# Side-chain replacements in an antibody Fv against a family I36 peptidase inhibitor

The target was a peptidase inhibitor family I36 protein from Actinomycetes, or possibly one domain of it.

Target sequence: MRKIRTALAVAVGTAAAIVTLPGTSATAATTAWGSCVQGSVCFYTGSNGTGSVCAWSGADPDWTQGTSKCSWSQTKNVKSVWNRGTSSGYTGVAYYQWKDYTTRKGCTPQGGRGNLAGTYMLKSHRWVDGNCG

Starting Fv: VH: QVQLVQSGAEVKKPGASVKVSCKASGYISKYNVVHWVRQAPGQGLEWMGNIFTLYGATNYAEKFKNRVTMTRDTSISTAYMELSRLRSDDTAVYYCARVDLVARMVYWGQGTLVTVSS VL: DIVMTQSPLSLPVTPGEPASISCRSSQNLSLNPGENLLEWYLQKPGQSPQLLIYKASNRASGVPDRFSGSGSGTDFTLKISRVEAEDVGVYYCFQNVQAPYTFGQGTKVEIK

A model of the two together, with the target as the first chain:
Amino acid sequence: MRKIRTALAVAVGTAAAIVTLPGTSATAATTAWGSCVQGSVCFYTGSNGTGSVCAWSGADPDWTQGTSKCSWSQTKNVKSVWNRGTSSGYTGVAYYQWKDYTTRKGCTPQGGRGNLAGTYMLKSHRWVDGNCG
Amino acid sequence: QVQLVQSGAEVKKPGASVKVSCKASGYISKYNVVHWVRQAPGQGLEWMGNIFTLYGATNYAEKFKNRVTMTRDTSISTAYMELSRLRSDDTAVYYCARVDLVARMVYWGQGTLVTVSS
Amino acid sequence: DIVMTQSPLSLPVTPGEPASISCRSSQNLSLNPGENLLEWYLQKPGQSPQLLIYKASNRASGVPDRFSGSGSGTDFTLKISRVEAEDVGVYYCFQNVQAPYTFGQGTKVEIK
């Protein structure tokens, strides 16, 4: 499921860009890393938590189906991730190019956030044990 | 093998602060979390909070969040818990428990008795 | 907060007999389907706690096979197939699925 809250940017580490623009690209100006509630993992189409967002509180083997569909997963790449997961039972969240956890593209440790090395079209994610590198 | 050694017992007066240290020896992956857990005399275990040491992210139980600070120094493999505005009901043994998330191992310190009395 | 409720709170046992401890959570303990983030700890007299079971059913390294964990959803059980004298102490269930993490009240196991 796509969870876009007026997907806006409030910069972490780049706070100078906090400007609300009425009726325009407000997602880039005011809500960086927005719409990511504690306990969730959040995937963004833009750098530094900007653009459209999809968020989950658990694993999803297929972003394109089910009750938690990510509406843009088949048309847009992921550029940044915030893992607000609080579990101490896993190392982090791994994310995959294809459904059913196929072709791991990266892992973001618990509490971590940042830009991906590249941009990837992703279809599944889960929490994982072991090395998150 | 990993061992956790905590700082020694402390006697404090109400209103003071205490800072307990927890030093790890041996290898622990960078993916680790330190829990702080206390146990008042004759009572059960009470989770106070934790720190994910990679990024320094903390989570505190509501009961403690205005009085506790958890930090770490990764260069010396040491975690710290500081509890301020101590009261007599803060008398307890304070444990650190360090979870290596890769090895799936939990290591406990020996405990630090903190006694708060007037 | 997730409330963890243990029963019984006191469990007198005879060596050689089985023992069973129940833990109920106020909500599901799973992030990945089929994996329940429920741990069991034993605190022997005068000692720090030690991990017995993680993810509901996995024995920690060095834990004897007489200890087993089971359950899913909100209902979990620790079983000791044949209690030994060294098994006395207080057993705690613990959820590590989401902060704030929470312990059950503890079950004191003692020789009667």

The site consisted mainly of loops, centred on target Thr86 to Tyr90 and bordered by Pro109 to Gly112 and Arg126 to Gly133. Binder residues are labelled VH or VL, and all others belong to the target; numbering is sequential along each chain. All structures and binding effects described here were inferred by computation rather than observed.

## VL p.Asn32Gly

Replacing VL Asn32 with glycine was predicted to be severely damaging. This CDR-L1 asparagine had hydrogen-bonded to target Tyr90 and the backbone of Trp127, while also resting against Trp127. Glycine kept no lasting contact, and the neighbouring backbone bond from VL Leu31 to target Ala59 disappeared. The missing side chain, perhaps with added loop flexibility, was the likely cause.

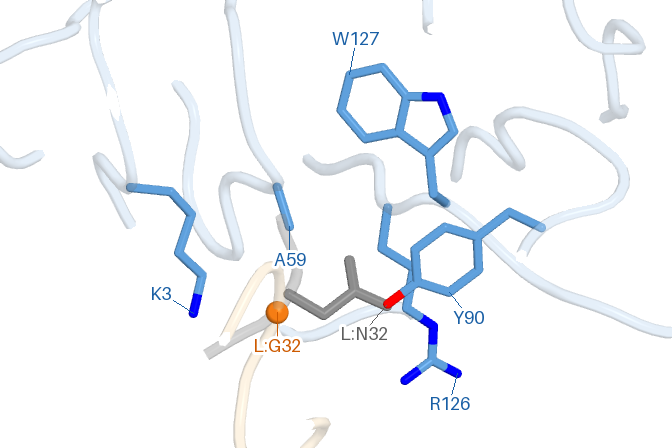
VL p.Asn32Gly near target Ala59, Tyr90 and Trp127, with the old side chain gray, the new residue orange and target residues blue. Each close-up shows one of several predicted models, with close polar atoms joined by dashes; the description keeps to bonds found in a majority of the models.

## VL p.Asn32Gln

Glutamine at the same position was predicted to be tolerated, leaving the starting design as the running best. It lost the bond to target Tyr90 but kept that to the Trp127 backbone, and lay against Ala59, Tyr90, Arg126 and Trp127. Set beside glycine, this suggested that reaching Trp127 mattered more than bonding to Tyr90.

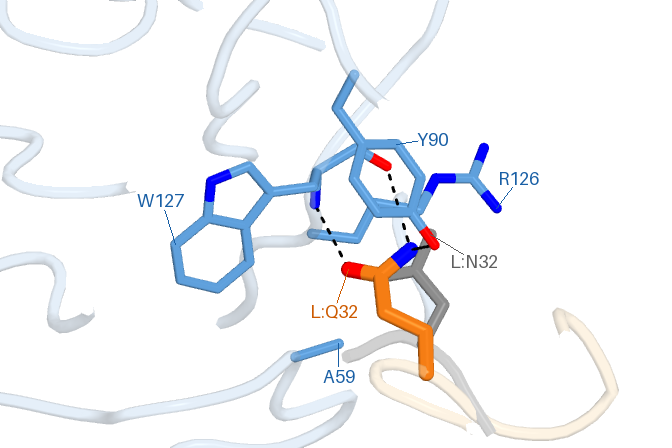
VL p.Asn32Gln with target Ala59, Tyr90, Arg126 and Trp127.

## VH p.Leu101Ala

Shortening VH Leu101 to alanine in CDR-H3 was predicted to be neutral, and the replacement was not retained. Leucine had touched target Ser88, Tyr90 and Thr91, whereas alanine reached only Tyr90. Either the extra bulk contributed little, or new contacts from VH Val33 and VH Val99 to Ser88 compensated.

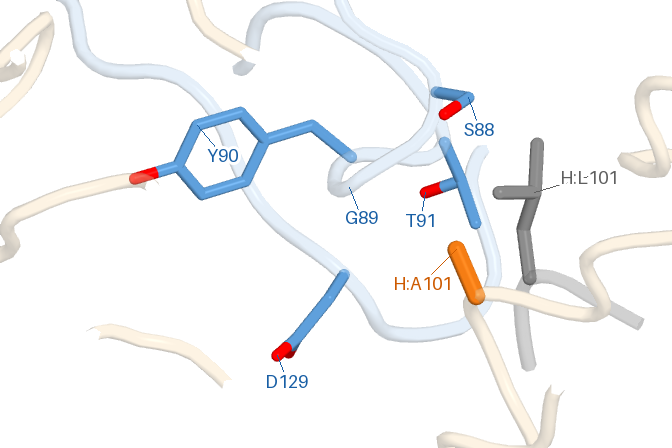
VH p.Leu101Ala beside target Ser88, Tyr90 and Thr91.

## VL p.Lys55Met

The CDR-L2 mutant VL p.Lys55Met was predicted to be damaging. Methionine preserved the packing against target Tyr90 but, being uncharged, could not keep lysine's salt bridge to Asp129. A hydrophobic chain of similar size was apparently no substitute for the positive charge.

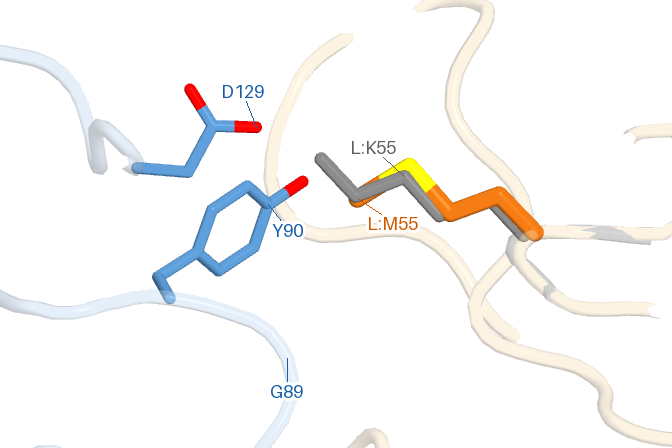
VL p.Lys55Met with target Gly89, Tyr90 and Asp129.

## VH p.Tyr55Phe and VH p.Asn59Tyr

Together, the CDR-H2 replacements VH p.Tyr55Phe and VH p.Asn59Tyr were predicted to be advantageous, and this mutant became the running best. VH Phe55 kept tyrosine's contacts with target Pro109 and Gly112 and added Gly111. VH Tyr59 exchanged asparagine's hydrogen bond to target Gln38 for packing against Gln38 and Thr86. Broader aromatic coverage may have helped, although this comparison could not separate the two replacements.

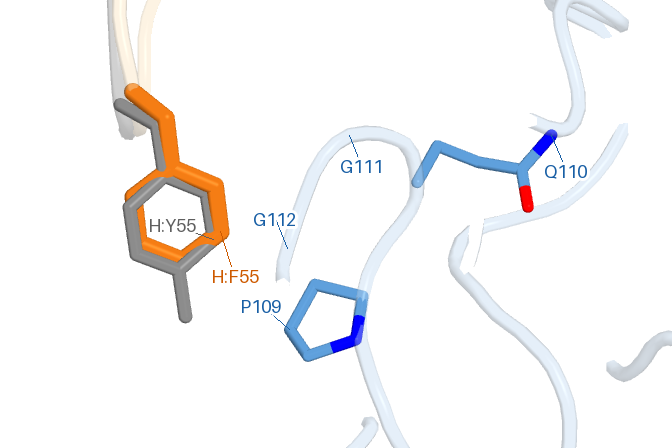
VH p.Tyr55Phe against target Pro109 to Gly112.

## VH p.Tyr31His and VL p.Glu35Gln

Combining VH p.Tyr31His with VL p.Glu35Gln was predicted to be highly damaging. In CDR-H1, tyrosine had spanned target Thr91, Pro109, Asn131 and Cys132 and bonded to the Cys132 backbone; the smaller histidine touched only Pro109. In CDR-L1, glutamine kept glutamate's hydrogen bond to target Tyr90 but lost the packing. The Fv also shifted on the target. Reduced reach was a plausible cause, but neither replacement could be blamed alone.

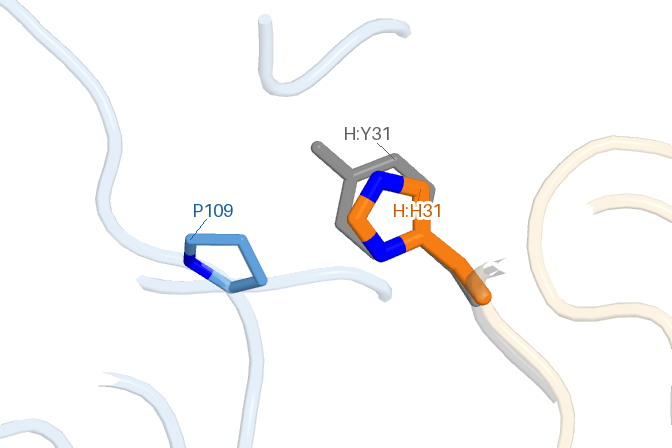
VH p.Tyr31His near target Pro109, with the previous binder superimposed on the new pose.

## VL p.Leu31Asn

A damaging effect was predicted for VL p.Leu31Asn in CDR-L1. Leucine had nestled against target Tyr90 and Trp127, with a backbone bond to Ala59. Asparagine offered only a hydrogen bond to Tyr90, and the pose moved. These aromatic rings seemed to prefer a hydrophobic partner, since new hydrogen bonds elsewhere did not offset the loss.

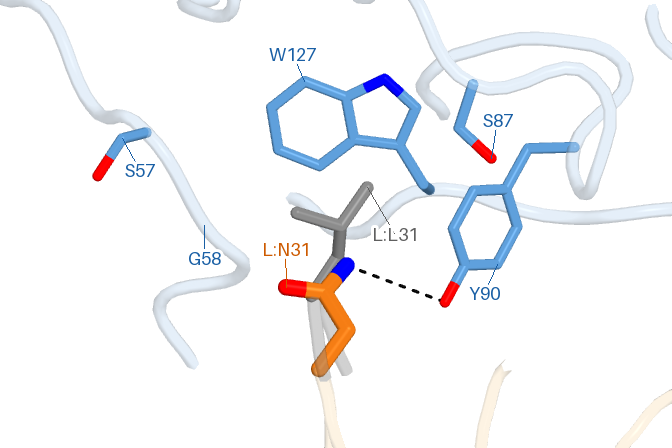
VL p.Leu31Asn with target Ser57, Gly58, Tyr90 and Trp127.

## VH p.Ala57Val

VH p.Ala57Val, in CDR-H2, was predicted to be advantageous and joined the running best. Alanine had made no persistent target contact, and valine only grazed Gly111. Its branched side chain might have steadied the loop, but the contacts did not explain the gain.

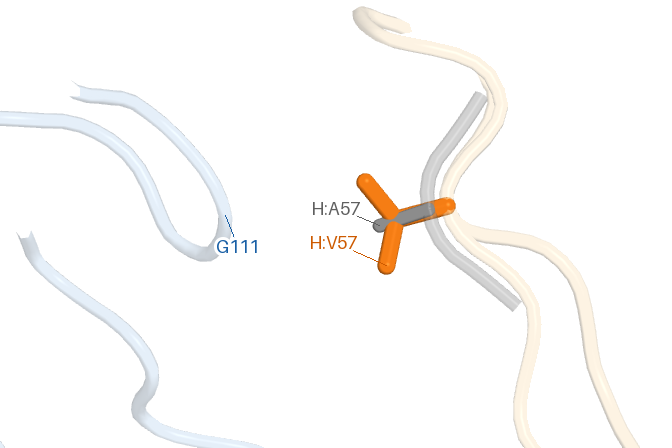
VH p.Ala57Val near target Gly111.

## VH p.Phe55Tyr

Restoring tyrosine at VH position 55 was predicted to be tolerated, without benefit, so phenylalanine stayed. Both rings covered target Pro109, Gly111 and Gly112. The hydroxyl thus appeared unimportant, which pointed to VH Tyr59 as the likelier source of the earlier paired gain.

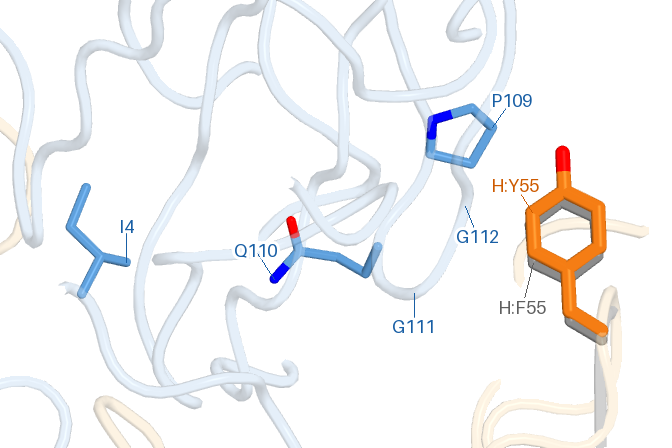
VH p.Phe55Tyr against target Pro109 to Gly112.

## VL p.Leu37Tyr

For VL p.Leu37Tyr in CDR-L1, the predicted effect was severely damaging. Tyrosine met target Gly89 and Tyr90 as leucine had, but packing was lost between VL Asn32 and Trp127, and between VL Lys55 and Tyr90. The larger ring may have crowded its neighbours out of position.

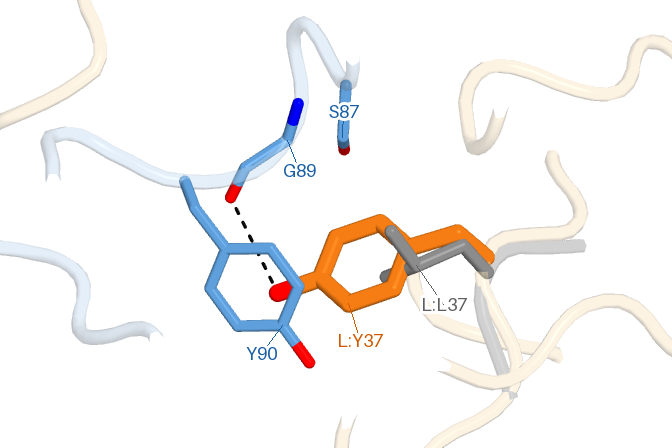
VL p.Leu37Tyr with target Ser87, Gly89 and Tyr90.

## VL p.Lys55Arg

Arginine in place of VL Lys55 was predicted to be tolerated, and the running best was unchanged. It preserved both the contact with target Tyr90 and the salt bridge to Asp129, adding a hydrogen bond to the Gly89 backbone. Taken with methionine, this implied that positive charge mattered more than the shape carrying it.

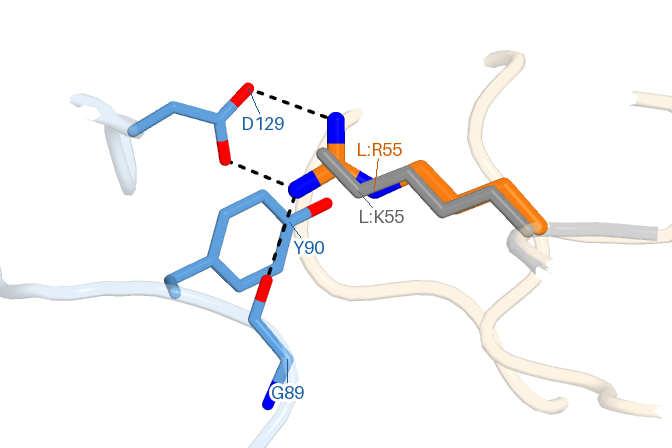
VL p.Lys55Arg with target Gly89, Tyr90 and Asp129.

## VL p.Asn96Phe

The CDR-L3 replacement VL p.Asn96Phe was predicted to be strongly damaging. Its backbone still bonded to target Ser87 and Ser88, and the ring added packing against Ser88 and Gly89, while VL Leu37 lost touch with Gly89. The contacts alone did not account for so large a penalty; strain from a bulky ring beside this loop was one possibility.

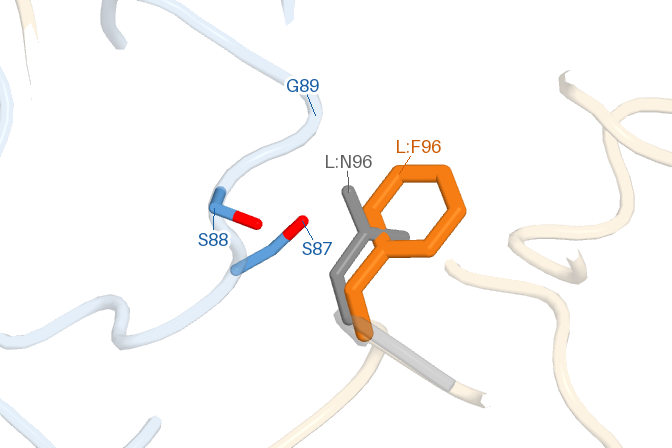
VL p.Asn96Phe beside target Ser87, Ser88 and Gly89.

## VH p.Phe55Val

Little change was predicted for VH p.Phe55Val, which was not carried forward. Valine gave up target Pro109 but remained against Gly111 and Gly112. An aromatic ring therefore seemed dispensable here, perhaps because VH Tyr31 and VH Leu54 also covered Pro109.

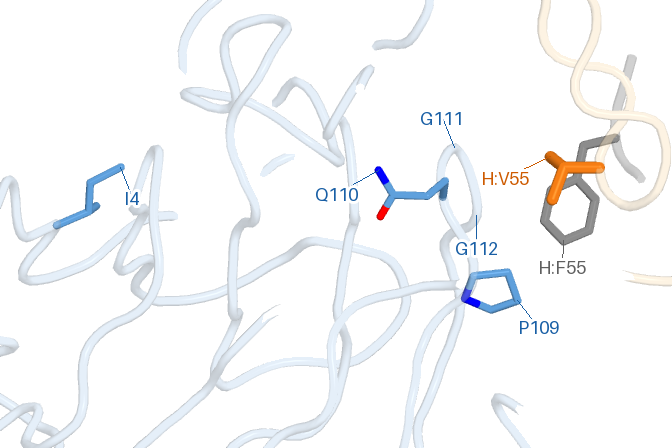
VH p.Phe55Val near target Pro109 to Gly112.

## VL p.Glu35Trp

Exchanging VL Glu35 for tryptophan was predicted to be damaging. Tryptophan still leaned on target Tyr90 but lacked glutamate's hydrogen bond to it. The replacement also removed a negative charge near target Asp129, yet any relief of repulsion was apparently outweighed by the lost bond or the added bulk.

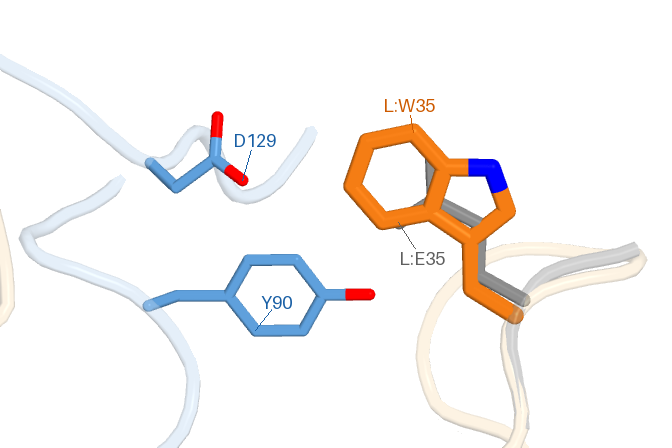
VL p.Glu35Trp with target Tyr90 and Asp129.

## VL p.Tyr101Glu

An advantageous effect was predicted for VL p.Tyr101Glu in CDR-L3, making this mutant the running best. Tyrosine had lain against target Thr86 and Ser88 and bonded to their backbones. Glutamate instead hydrogen-bonded to both the backbone and side chain of Ser88, an arrangement well suited to a carboxylate. This may have explained the gain, along with a new backbone bond between VH Leu101 and target Gly130.

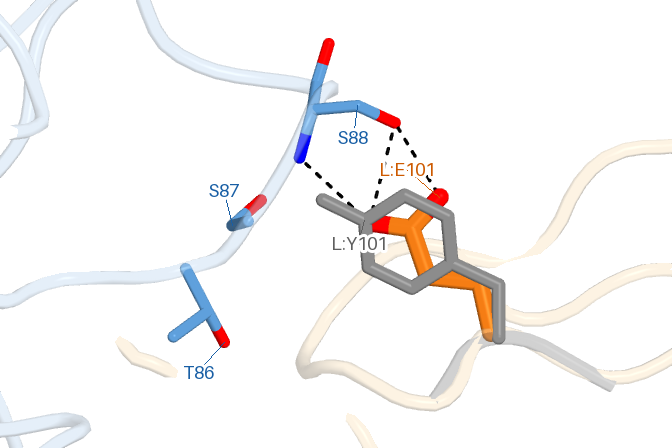
VL p.Tyr101Glu with target Thr86, Ser87 and Ser88, the previous binder superimposed on the new pose.

## The final design

The best design overall carried VH p.Tyr55Phe, VH p.Ala57Val, VH p.Asn59Tyr and VL p.Tyr101Glu. It was predicted to be far better than the start, and its interface was modelled with confidence.

Final Fv: VH: QVQLVQSGAEVKKPGASVKVSCKASGYISKYNVVHWVRQAPGQGLEWMGNIFTLFGVTYYAEKFKNRVTMTRDTSISTAYMELSRLRSDDTAVYYCARVDLVARMVYWGQGTLVTVSS VL: DIVMTQSPLSLPVTPGEPASISCRSSQNLSLNPGENLLEWYLQKPGQSPQLLIYKASNRASGVPDRFSGSGSGTDFTLKISRVEAEDVGVYYCFQNVQAPETFGQGTKVEIK

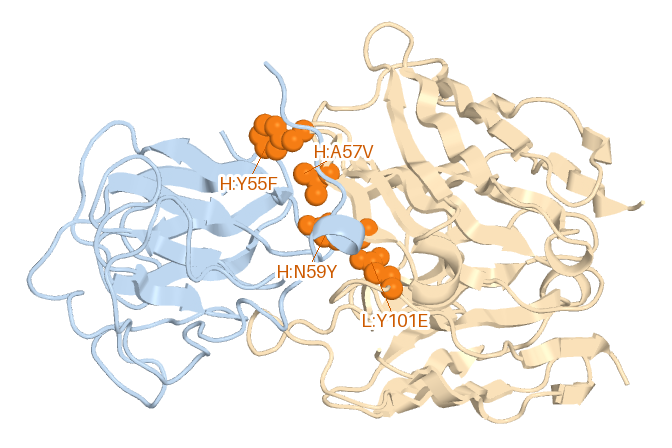
The final complex, with the target pale blue, the binder pale orange and side chains differing from the start as orange spheres.

## What this target wanted from a binder

Around target Tyr90 and Trp127, the predictions favoured moderately sized side chains: leucines at VL 31 and VL 37, an amide reaching Trp127 at VL 32, and a hydrogen-bonding partner such as glutamate at VL 35. Target Asp129 called for a positive charge at VL 55, from either lysine or arginine. Along the Ser88 loop, glutamate was preferred at VL 101 and asparagine at VL 96.

In VH, the favoured combination included tyrosine at 59, against target Gln38 and Thr86, and valine at 57. The broadly contacting VH Tyr31 seemed worth preserving, although it was never replaced alone. VH 55 accepted phenylalanine, tyrosine or valine, and VH 101 accepted alanine.

The predictions argued against removing the side chain at VL 32, putting polar asparagine at VL 31, neutralising VL 55, or placing large aromatics at VL 35, 37 or 96, even where a ring added contacts.